# Reading a nanobody interface with a MarR family regulator

The starting design is a nanobody (VHH) with this sequence: QVQLVESGGGLVQAGGSLRLSCVVSGSTFRYDAFGWYRQAPGKQRELVAAIYGEDLISYVDSVKGRFTISKDNAKKTVYLQMNSLKPEDTADYFCNLDLGGRTGSEVWGQGTQVTVSS

Its target is a Streptomyces MarR family transcriptional regulator, possibly a single domain: MNRITPRQWAILEALRDHLAECGVGLTVRELGERVGLASSSSASHRLHRLEAARLLTRSGREWTTVTLTGAAVKLLAHRPLVGSRRVV

The predicted pose of the binder on its target:
Amino acid sequence: MNRITPRQWAILEALRDHLAECGVGLTVRELGERVGLASSSSASHRLHRLEAARLLTRSGREWTTVTLTGAAVKLLAHRPLVGSRRVV
Amino acid sequence: QVQLVESGGGLVQAGGSLRLSCVVSGSTFRYDAFGWYRQAPGKQRELVAAIYGEDLISYVDSVKGRFTISKDNAKKTVYLQMNSLKPEDTADYFCNLDLGGRTGSEVWGQGTQVTVSS
């Protein structure tokens, strides 16, 4: 059993925020830049893992067609704000 | 039709343990997203623990190290092992199935009550 990593949280949050703002997902390159990943292959690998976990789904081949699943929405809605990064 | 049936709740003293079970029928189960939620009287239902796909898990901070989510694909059963129980864990506990996809279809069980006495 593997816990959701800080990087996976950052990816989910970046996608949630970008989808809310722009209505489309990030490209692999844009995602990597936002979450501090050095390579597009590392960003792509993490996206595929989240998709396999049923946290992401796509309507097409490009990652810009991504949406959060209901499971991901509920996960993000219940994330605690411990000491932390959420600044209003 | 997908159905979820929770069991294993009850009355337990603080420091005790319980194991909740959620038996799932009508789904393929293996790659689905499952969660345990709880709701105390007068409060909103909150996520406690979840398992996504094969083996990715999440816990709310207040239960980390005390609760363990697991599943048995052969029995189509999701478990919540609850150790070191506290009075604040007192709630109705619900199993949730999210099938994934663009608009998440989800199913809830009827719930099982956990009461932790001090």
């Amino acid at each position: 059993m593997n816990r959701i990593t800080p990087r996976q949280w950052a990816i989910l949050e970046a996608l949630r925020d970008h989808l809310a703002e722009c209505g489309v997902g990030l490209t692999v390159r844009e995602l990597g830049e936002r979450v501090g990943l050095a390579s597009s292959s590392s960003a792509s690998h993490r996206l595929h893992r989240l998709e396999a976990a049923r946290l992401l789904t796509r309507s097409g081949r490009e990652w810009t067609t991504v949406t959060l699943t209901g499971a991901a929405v509920k996960l993000l809605a219940h994330r605690p704000l411990v000491g932390s990064r959420r600044v209003v | 039709q997908v159905q979820l049936v929770e069991s294993g709740g009850g009355l337990v003293q603080a420091g005790g343990s319980l194991r909740l079970s959620c038996v799932v029928s009508g789904s393929t189960f293996r790659y689905d997203a499952f969660g345990w939620y709880r709701q105390a009287p007068g409060k909103q239902r909150e996520l406690v623990a979840a398992i996504y796909g094969e083996d990715l898990i999440s816990y709310v901070d207040s239960v980390k190290g005390r609760f363990t989510i697991s599943k048995d694909n052969a029995k189509k059963t999701v478990y919540l092992q609850m150790n070191s129980l506290k009075p604040e864990d007192t709630a109705d506990y619900f199993c949730n199935l999210d099938l994934g996809g663009r608009t998440g279809s989800e199913v809830w069980g009827q719930g099982t009550q956990v009461t932790v006495s001090s």

Numbering runs sequentially along each chain rather than following an antibody scheme. All structures and binding outcomes here are computed, and none has been measured.

The binder's CDR2 lies along the target's N-terminus, with Asp55 and Ile57 making backbone hydrogen bonds and Tyr52 resting against a hydrophobic patch. Binder Asp32 and Asp55 form salt bridges with target Arg54 and Arg49, respectively. In CDR3, Asp98 and Glu106 pair with target Lys74, which the binder's framework Tyr37 also contacts.

Each step makes a replacement in the parent sequence, the best design so far.

## Step 1: Y31F

Does the Y31F variant bind the target more tightly than the starting design?

Yes, it is predicted to bind more tightly. Tyr31 in CDR1 only grazes target Arg54, whereas Phe31 hydrogen-bonds to it through the backbone. Removing the hydroxyl may let the loop settle differently. Y31F joins the parent sequence.

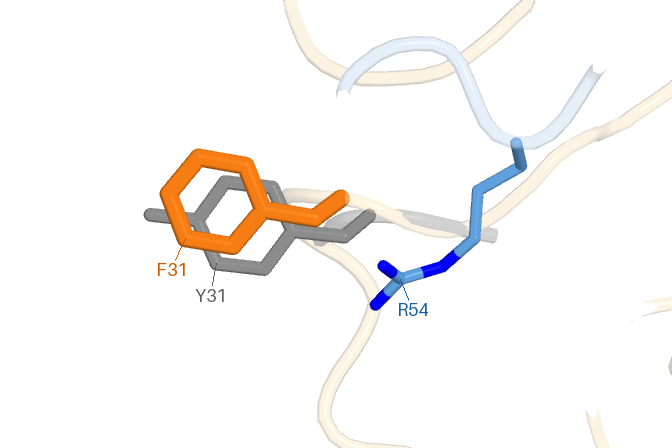
Y31F beside target Arg54, with the old side chain gray, the new one orange and target residues blue. In every panel, a dashed line is a polar contact in that particular model; only those that persist from model to model count as bonds in the text.

## Step 2: D32N

How does D32N rate as a modification?

Most likely very harmful to predicted binding. In the parent sequence, CDR1's Asp32 only brushes target Arg54. Asn32 has no stable contact, and binder Tyr37 leaves target Lys74. The negative charge may matter even without a close salt bridge.

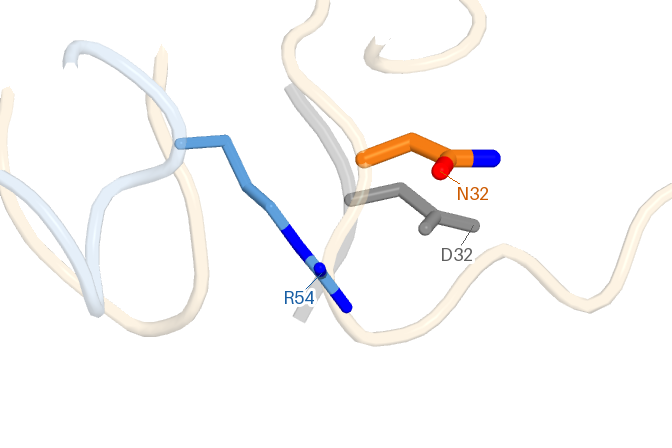
D32N with target Arg54.

## Step 3: N96D

Would ordering N96D give me a better binder?

No, a much worse one is expected. Asn96 in CDR3 lies just within reach of target Lys74, but with aspartate no reliable complex emerges. Another acid may crowd the charges of binder Asp98 and Glu106.

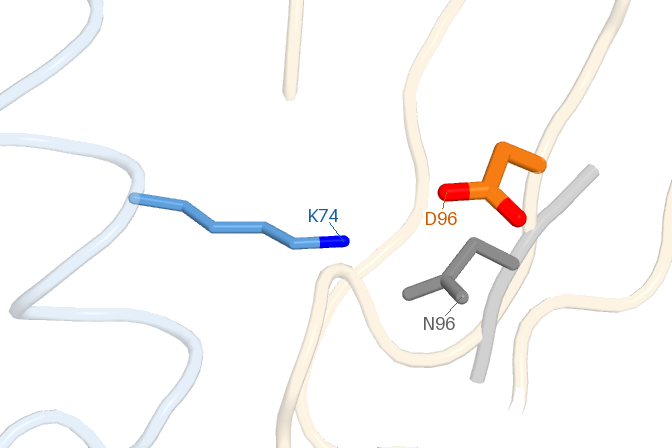
N96D with target Lys74.

## Step 4: S58R

Does S58R tighten binding?

No, predicted binding is far weaker. CDR2's Ser58 lightly contacts target Ile4, Trp9 and Leu75, and the arginine variant finds no convincing placement. A long, charged side chain probably fits poorly among these hydrophobic neighbors. The parent sequence still carries only Y31F.

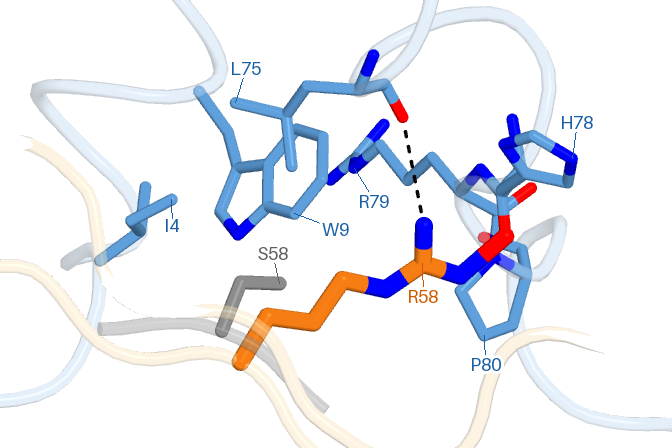
S58R with target Ile4, Trp9 and Leu75.

## Step 5: Y52F

How should Y52F be rated?

Strongly harmful, by prediction. Both rings sit against target Ile4, Ala53, Leu55, Ala71 and Leu75. Binder Asn96 gains a hydrogen bond to target Lys74, but Tyr37 loses that lysine and binder Gly53 loses its backbone bond to target Ala53. The hydroxyl may help position CDR2.

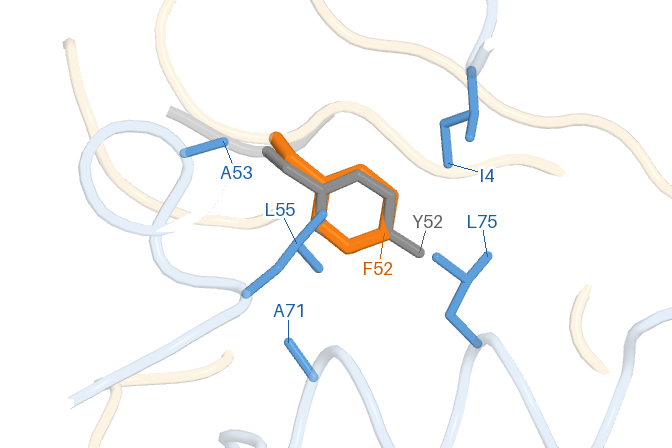
Y52F among target Ile4, Ala53, Leu55, Ala71 and Leu75.

## Step 6: L56M

Is L56M worth ordering for better binding?

No, it is modelled as a worse binder. Leu56 in CDR2 nestles against target Ile4 and Ala53, and methionine additionally reaches target Gln8 and Leu50. Leucine's branched, less flexible shape may fit better despite its shorter reach.

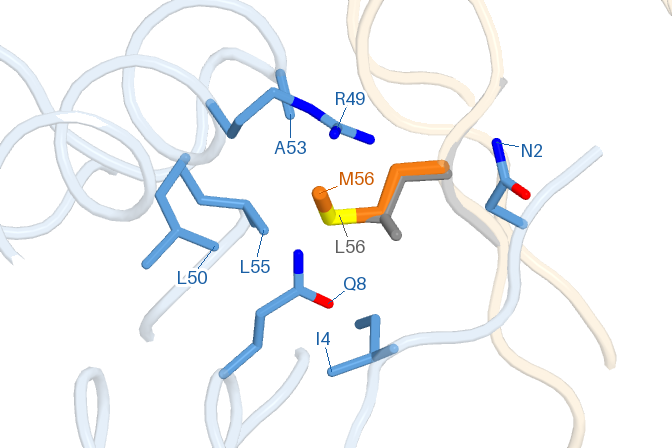
L56M with target Ile4, Gln8, Leu50 and Ala53.

## Step 7: D55G

Does the D55G variant hold the target more tightly?

No, computed binding is much weaker. Asp55 contacts target Met1 and hydrogen-bonds to target Asn2 through both backbone and side chain. Glycine merely skims Asn2, probably leaving CDR2 looser. Binder Asp32 gains contact with target Arg54, but binder Tyr37, Tyr52 and Asp98 each shed contacts.

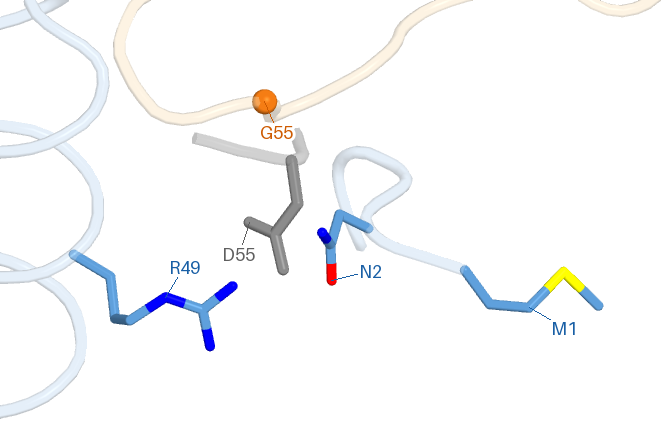
D55G with target Met1, Asn2 and Arg49.

## Step 8: I57Y

What rating does I57Y deserve?

Most likely very harmful to modelled binding. Ile57 lies against target Met1 and Arg3 while its backbone pairs with target Asn2 and Ile4. The tyrosine variant cannot be placed confidently, suggesting that this strand-like pairing depends on side-chain shape.

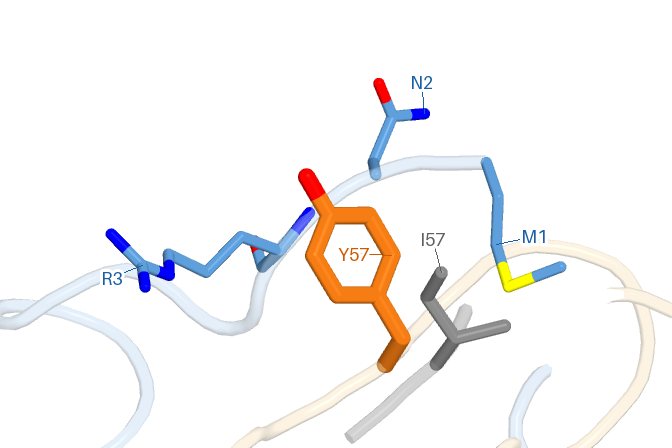
I57Y with target Met1, Asn2 and Arg3.

## Step 9: L56K

Would ordering L56K get me a better binder?

No, the prediction is far worse, and no dependable bound arrangement appears. Lysine brings charge where leucine meets the nonpolar target Ile4 and Ala53, plausibly a greater disruption than methionine's change of shape.

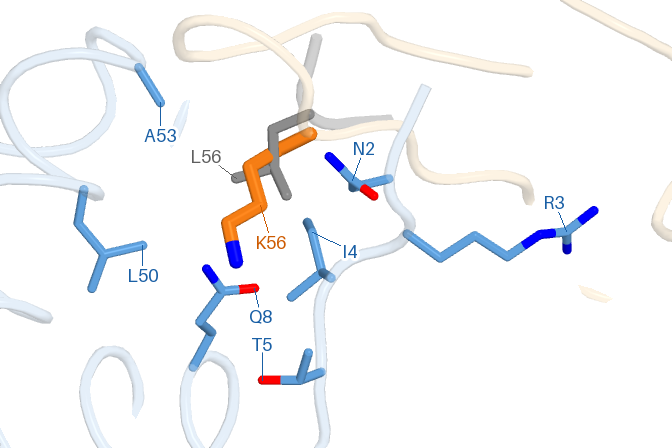
The L56K variant laid onto the earlier design's pose, near target Ile4 and Ala53.

## Step 10: Y59W

Is binding tighter with Y59W?

No, it is predicted to be far weaker. Tryptophan retains CDR2 Tyr59's contact with target Arg3. Binder Leu56 and Asn96 gain contacts, but binder Ile57 loses target Arg3 and Tyr37 loses target Lys74. The larger ring may disturb its neighbors' fit.

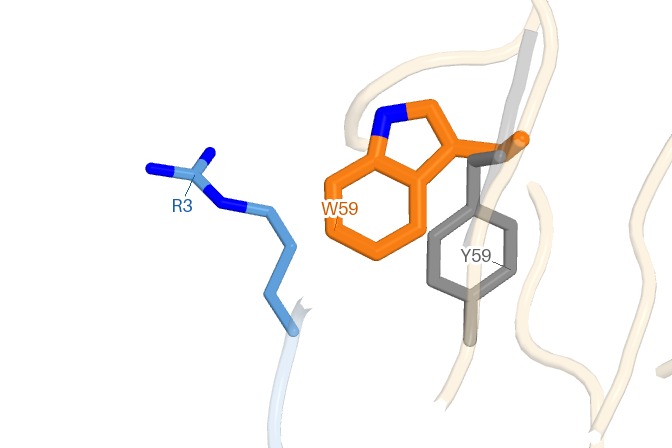
Y59W with target Arg3.

## Step 11: Y59E

How does Y59E rate?

Most likely harmful to computed binding. Glutamate keeps the contact with target Arg3 and adds a salt bridge. However, binder Tyr37, Gly53 and Asp98 lose contacts with target Lys74, Ala53 and Gly70, respectively. Charge pairing apparently cannot replace the tyrosine's fit.

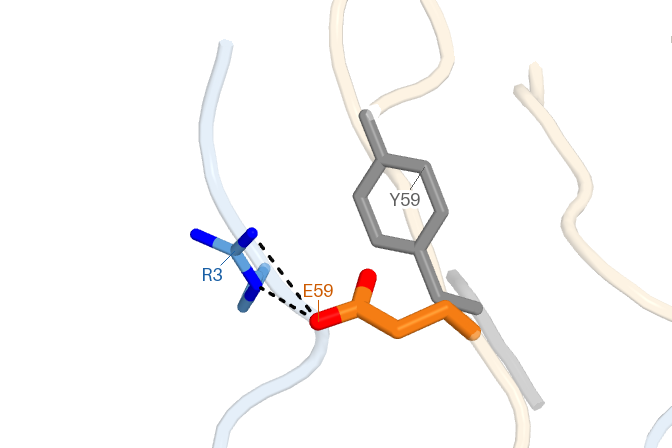
Y59E with target Arg3.

## Step 12: D32Y

Would D32Y be a better binder to order?

No, it is expected to be much worse. Tyrosine gives up aspartate's glancing contact with target Arg54, and binder Asp98 slips off target Gly70. Like asparagine, it removes a negative charge near that arginine, a possible shared cause.

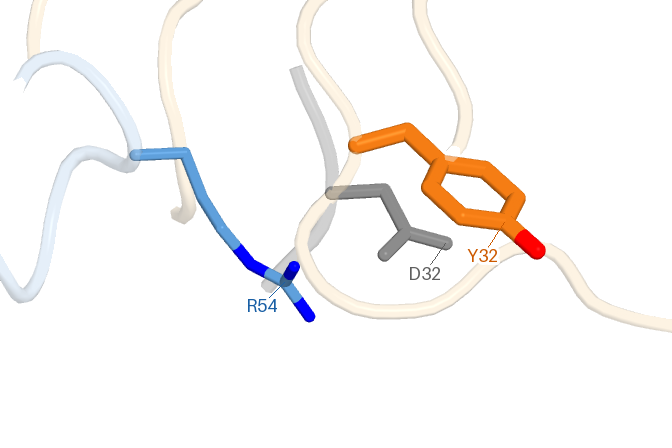
D32Y with target Arg54.

## Step 13: I57T

Does I57T strengthen binding?

No, modelled binding falls sharply. Threonine keeps the backbone pairing and adds a hydrogen bond to target Asn2's backbone, but loses contact with target Arg3. Binder Phe31 trades its hydrogen bond to target Arg54 for packing, and binder Tyr52 and Asp98 lose contacts. Isoleucine's particular nonpolar shape seems important.

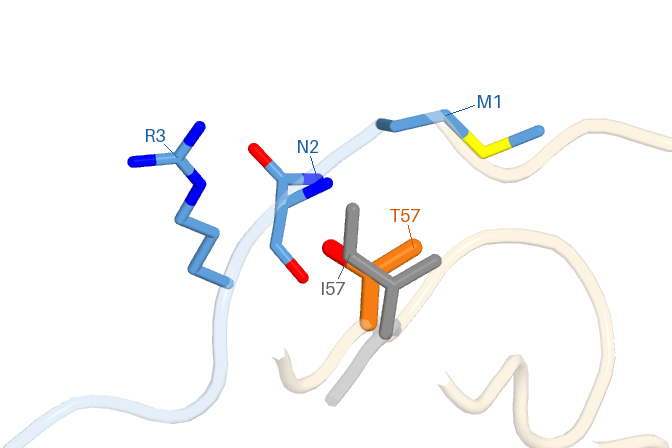
I57T with target Met1, Asn2 and Arg3.

## Step 14: Y59R

How would you rate Y59R?

Very harmful, according to the prediction. Tyrosine's packing on target Arg3 gives way to two positive charges close together. Repulsion probably adds to the cost of losing tyrosine's fit.

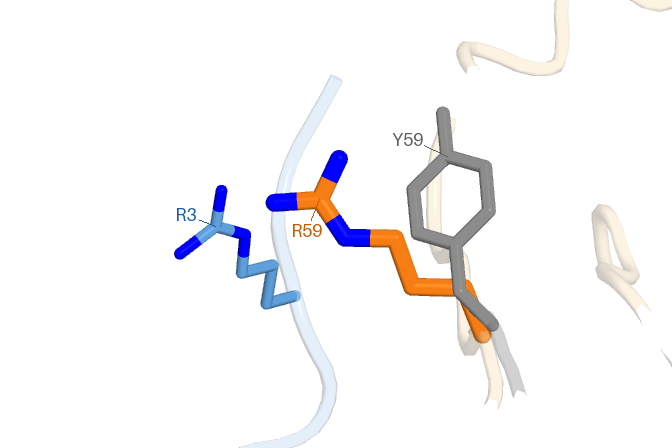
Y59R with target Arg3.

## Step 15: E54R

Would ordering E54R improve on my current binder?

No, a far worse binder is predicted. Glu54 in CDR2 has only a faint contact with target Met1, yet the arginine variant yields no trustworthy complex. Reversing the charge near target Arg49 may be responsible.

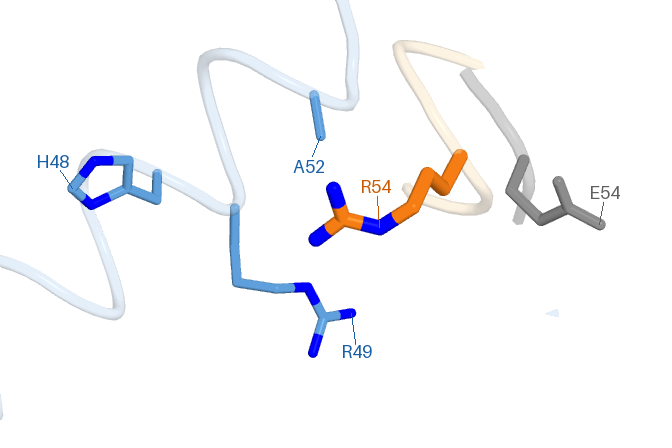
The E54R variant laid onto the earlier design's pose, near target His48, Arg49 and Ala52.

## Step 16: S58A

Does the S58A variant bind more tightly than the parent sequence?

Yes, tighter binding is predicted. Alanine stays in light contact with target Ile4 and Leu75, though no longer Trp9. No new contact explains the gain, but a small nonpolar group may suit these surroundings better than serine or arginine. The parent sequence becomes Y31F + S58A.

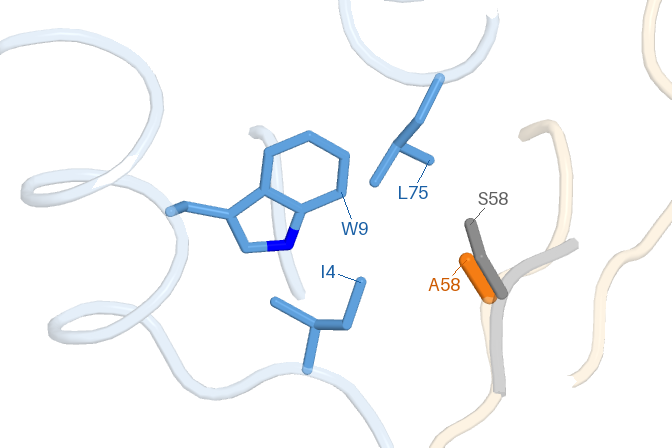
S58A with target Ile4, Trp9 and Leu75.

## Step 17: I57T

How does I57T rate alongside Ala58?

Most likely very harmful to predicted binding. Threonine again keeps the backbone pairing but loses target Arg3. Binder Phe31 and Asn96 gain contacts, while binder Leu47 and Gly53 lose backbone bonds and Asp98 leaves target Gly70. Backbone pairing alone appears insufficient here.

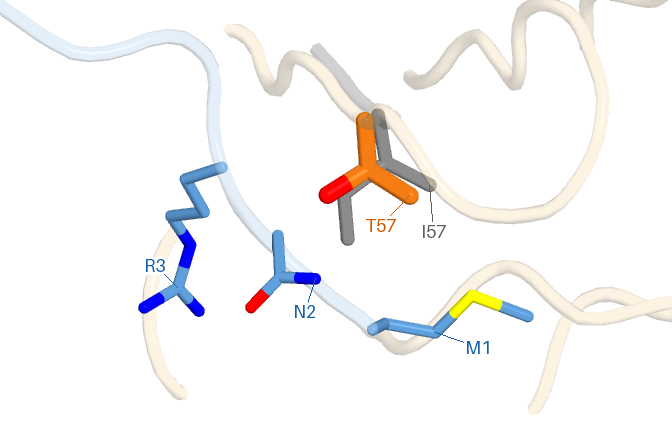
I57T with target Met1, Asn2 and Arg3.

## Step 18: G101S

Would ordering G101S give me a better binder?

No, a worse one is expected. Gly101 in CDR3 grazes target Thr57 and Thr69, whereas serine makes no lasting contact. Such slight contacts explain little, though the loop may need glycine's flexibility.

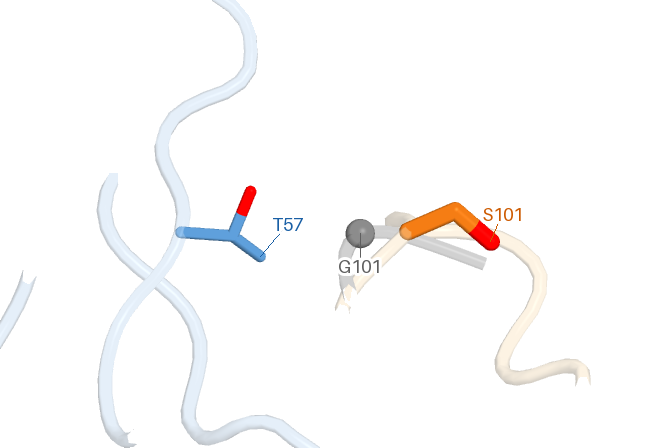
G101S with target Thr57.

## Step 19: Y52F

With Ala58 present, does Y52F bind more tightly?

No, computed binding is far weaker. The ring keeps its hydrophobic partners and binder Asn96 again bonds to target Lys74, but binder Tyr37 and Asp98 lose their packing on target Lys74 and Gly70, respectively. The hydroxyl seems to matter, although the ring's own contacts do not show why.

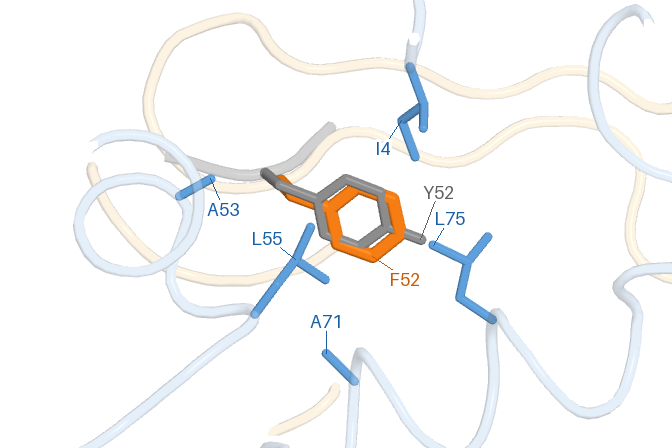
Y52F among target Ile4, Ala53, Leu55, Ala71 and Leu75.

## The resulting design

The best design overall is Y31F + S58A: QVQLVESGGGLVQAGGSLRLSCVVSGSTFRFDAFGWYRQAPGKQRELVAAIYGEDLIAYVDSVKGRFTISKDNAKKTVYLQMNSLKPEDTADYFCNLDLGGRTGSEVWGQGTQVTVSS

It is predicted to bind better than the starting design, with moderate confidence in the modelled interface.

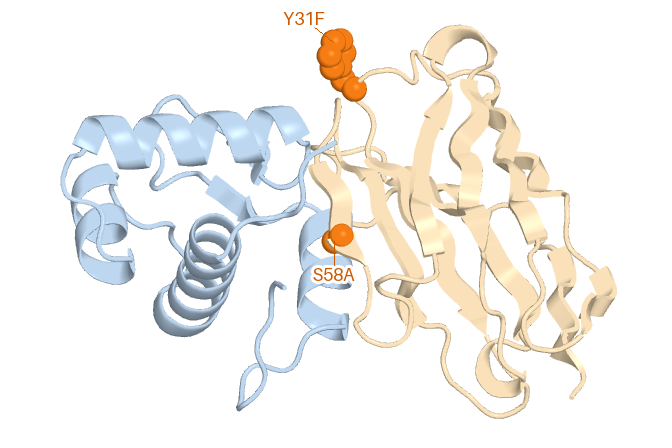
The final complex, with the target pale blue, the binder pale orange and the side chains at 31 and 58 as orange spheres.

## What this target wants from a binder

The predictions favor a closely fitted CDR2 along the target's N-terminus. On the binder, that means Asp55 for hydrogen bonding, branched hydrophobic Leu56 and Ile57, a small nonpolar residue at 58, and tyrosine specifically at 52 and 59. In CDR1, they favor phenylalanine at 31 and aspartate at 32, near target Arg54.

Binder Asp98 and Glu106 pair with target Lys74, while framework Tyr37 and Leu47 lie against the same helix, though none of these was varied. Binder Glu54, Asn96 and Gly101 appear best retained despite their light contacts.

The predictions discourage positive charge at binder positions 54, 56, 58 and 59, and another acid at 96. They also caution against judging a replacement by one added hydrogen bond or salt bridge, since such gains often come with losses elsewhere.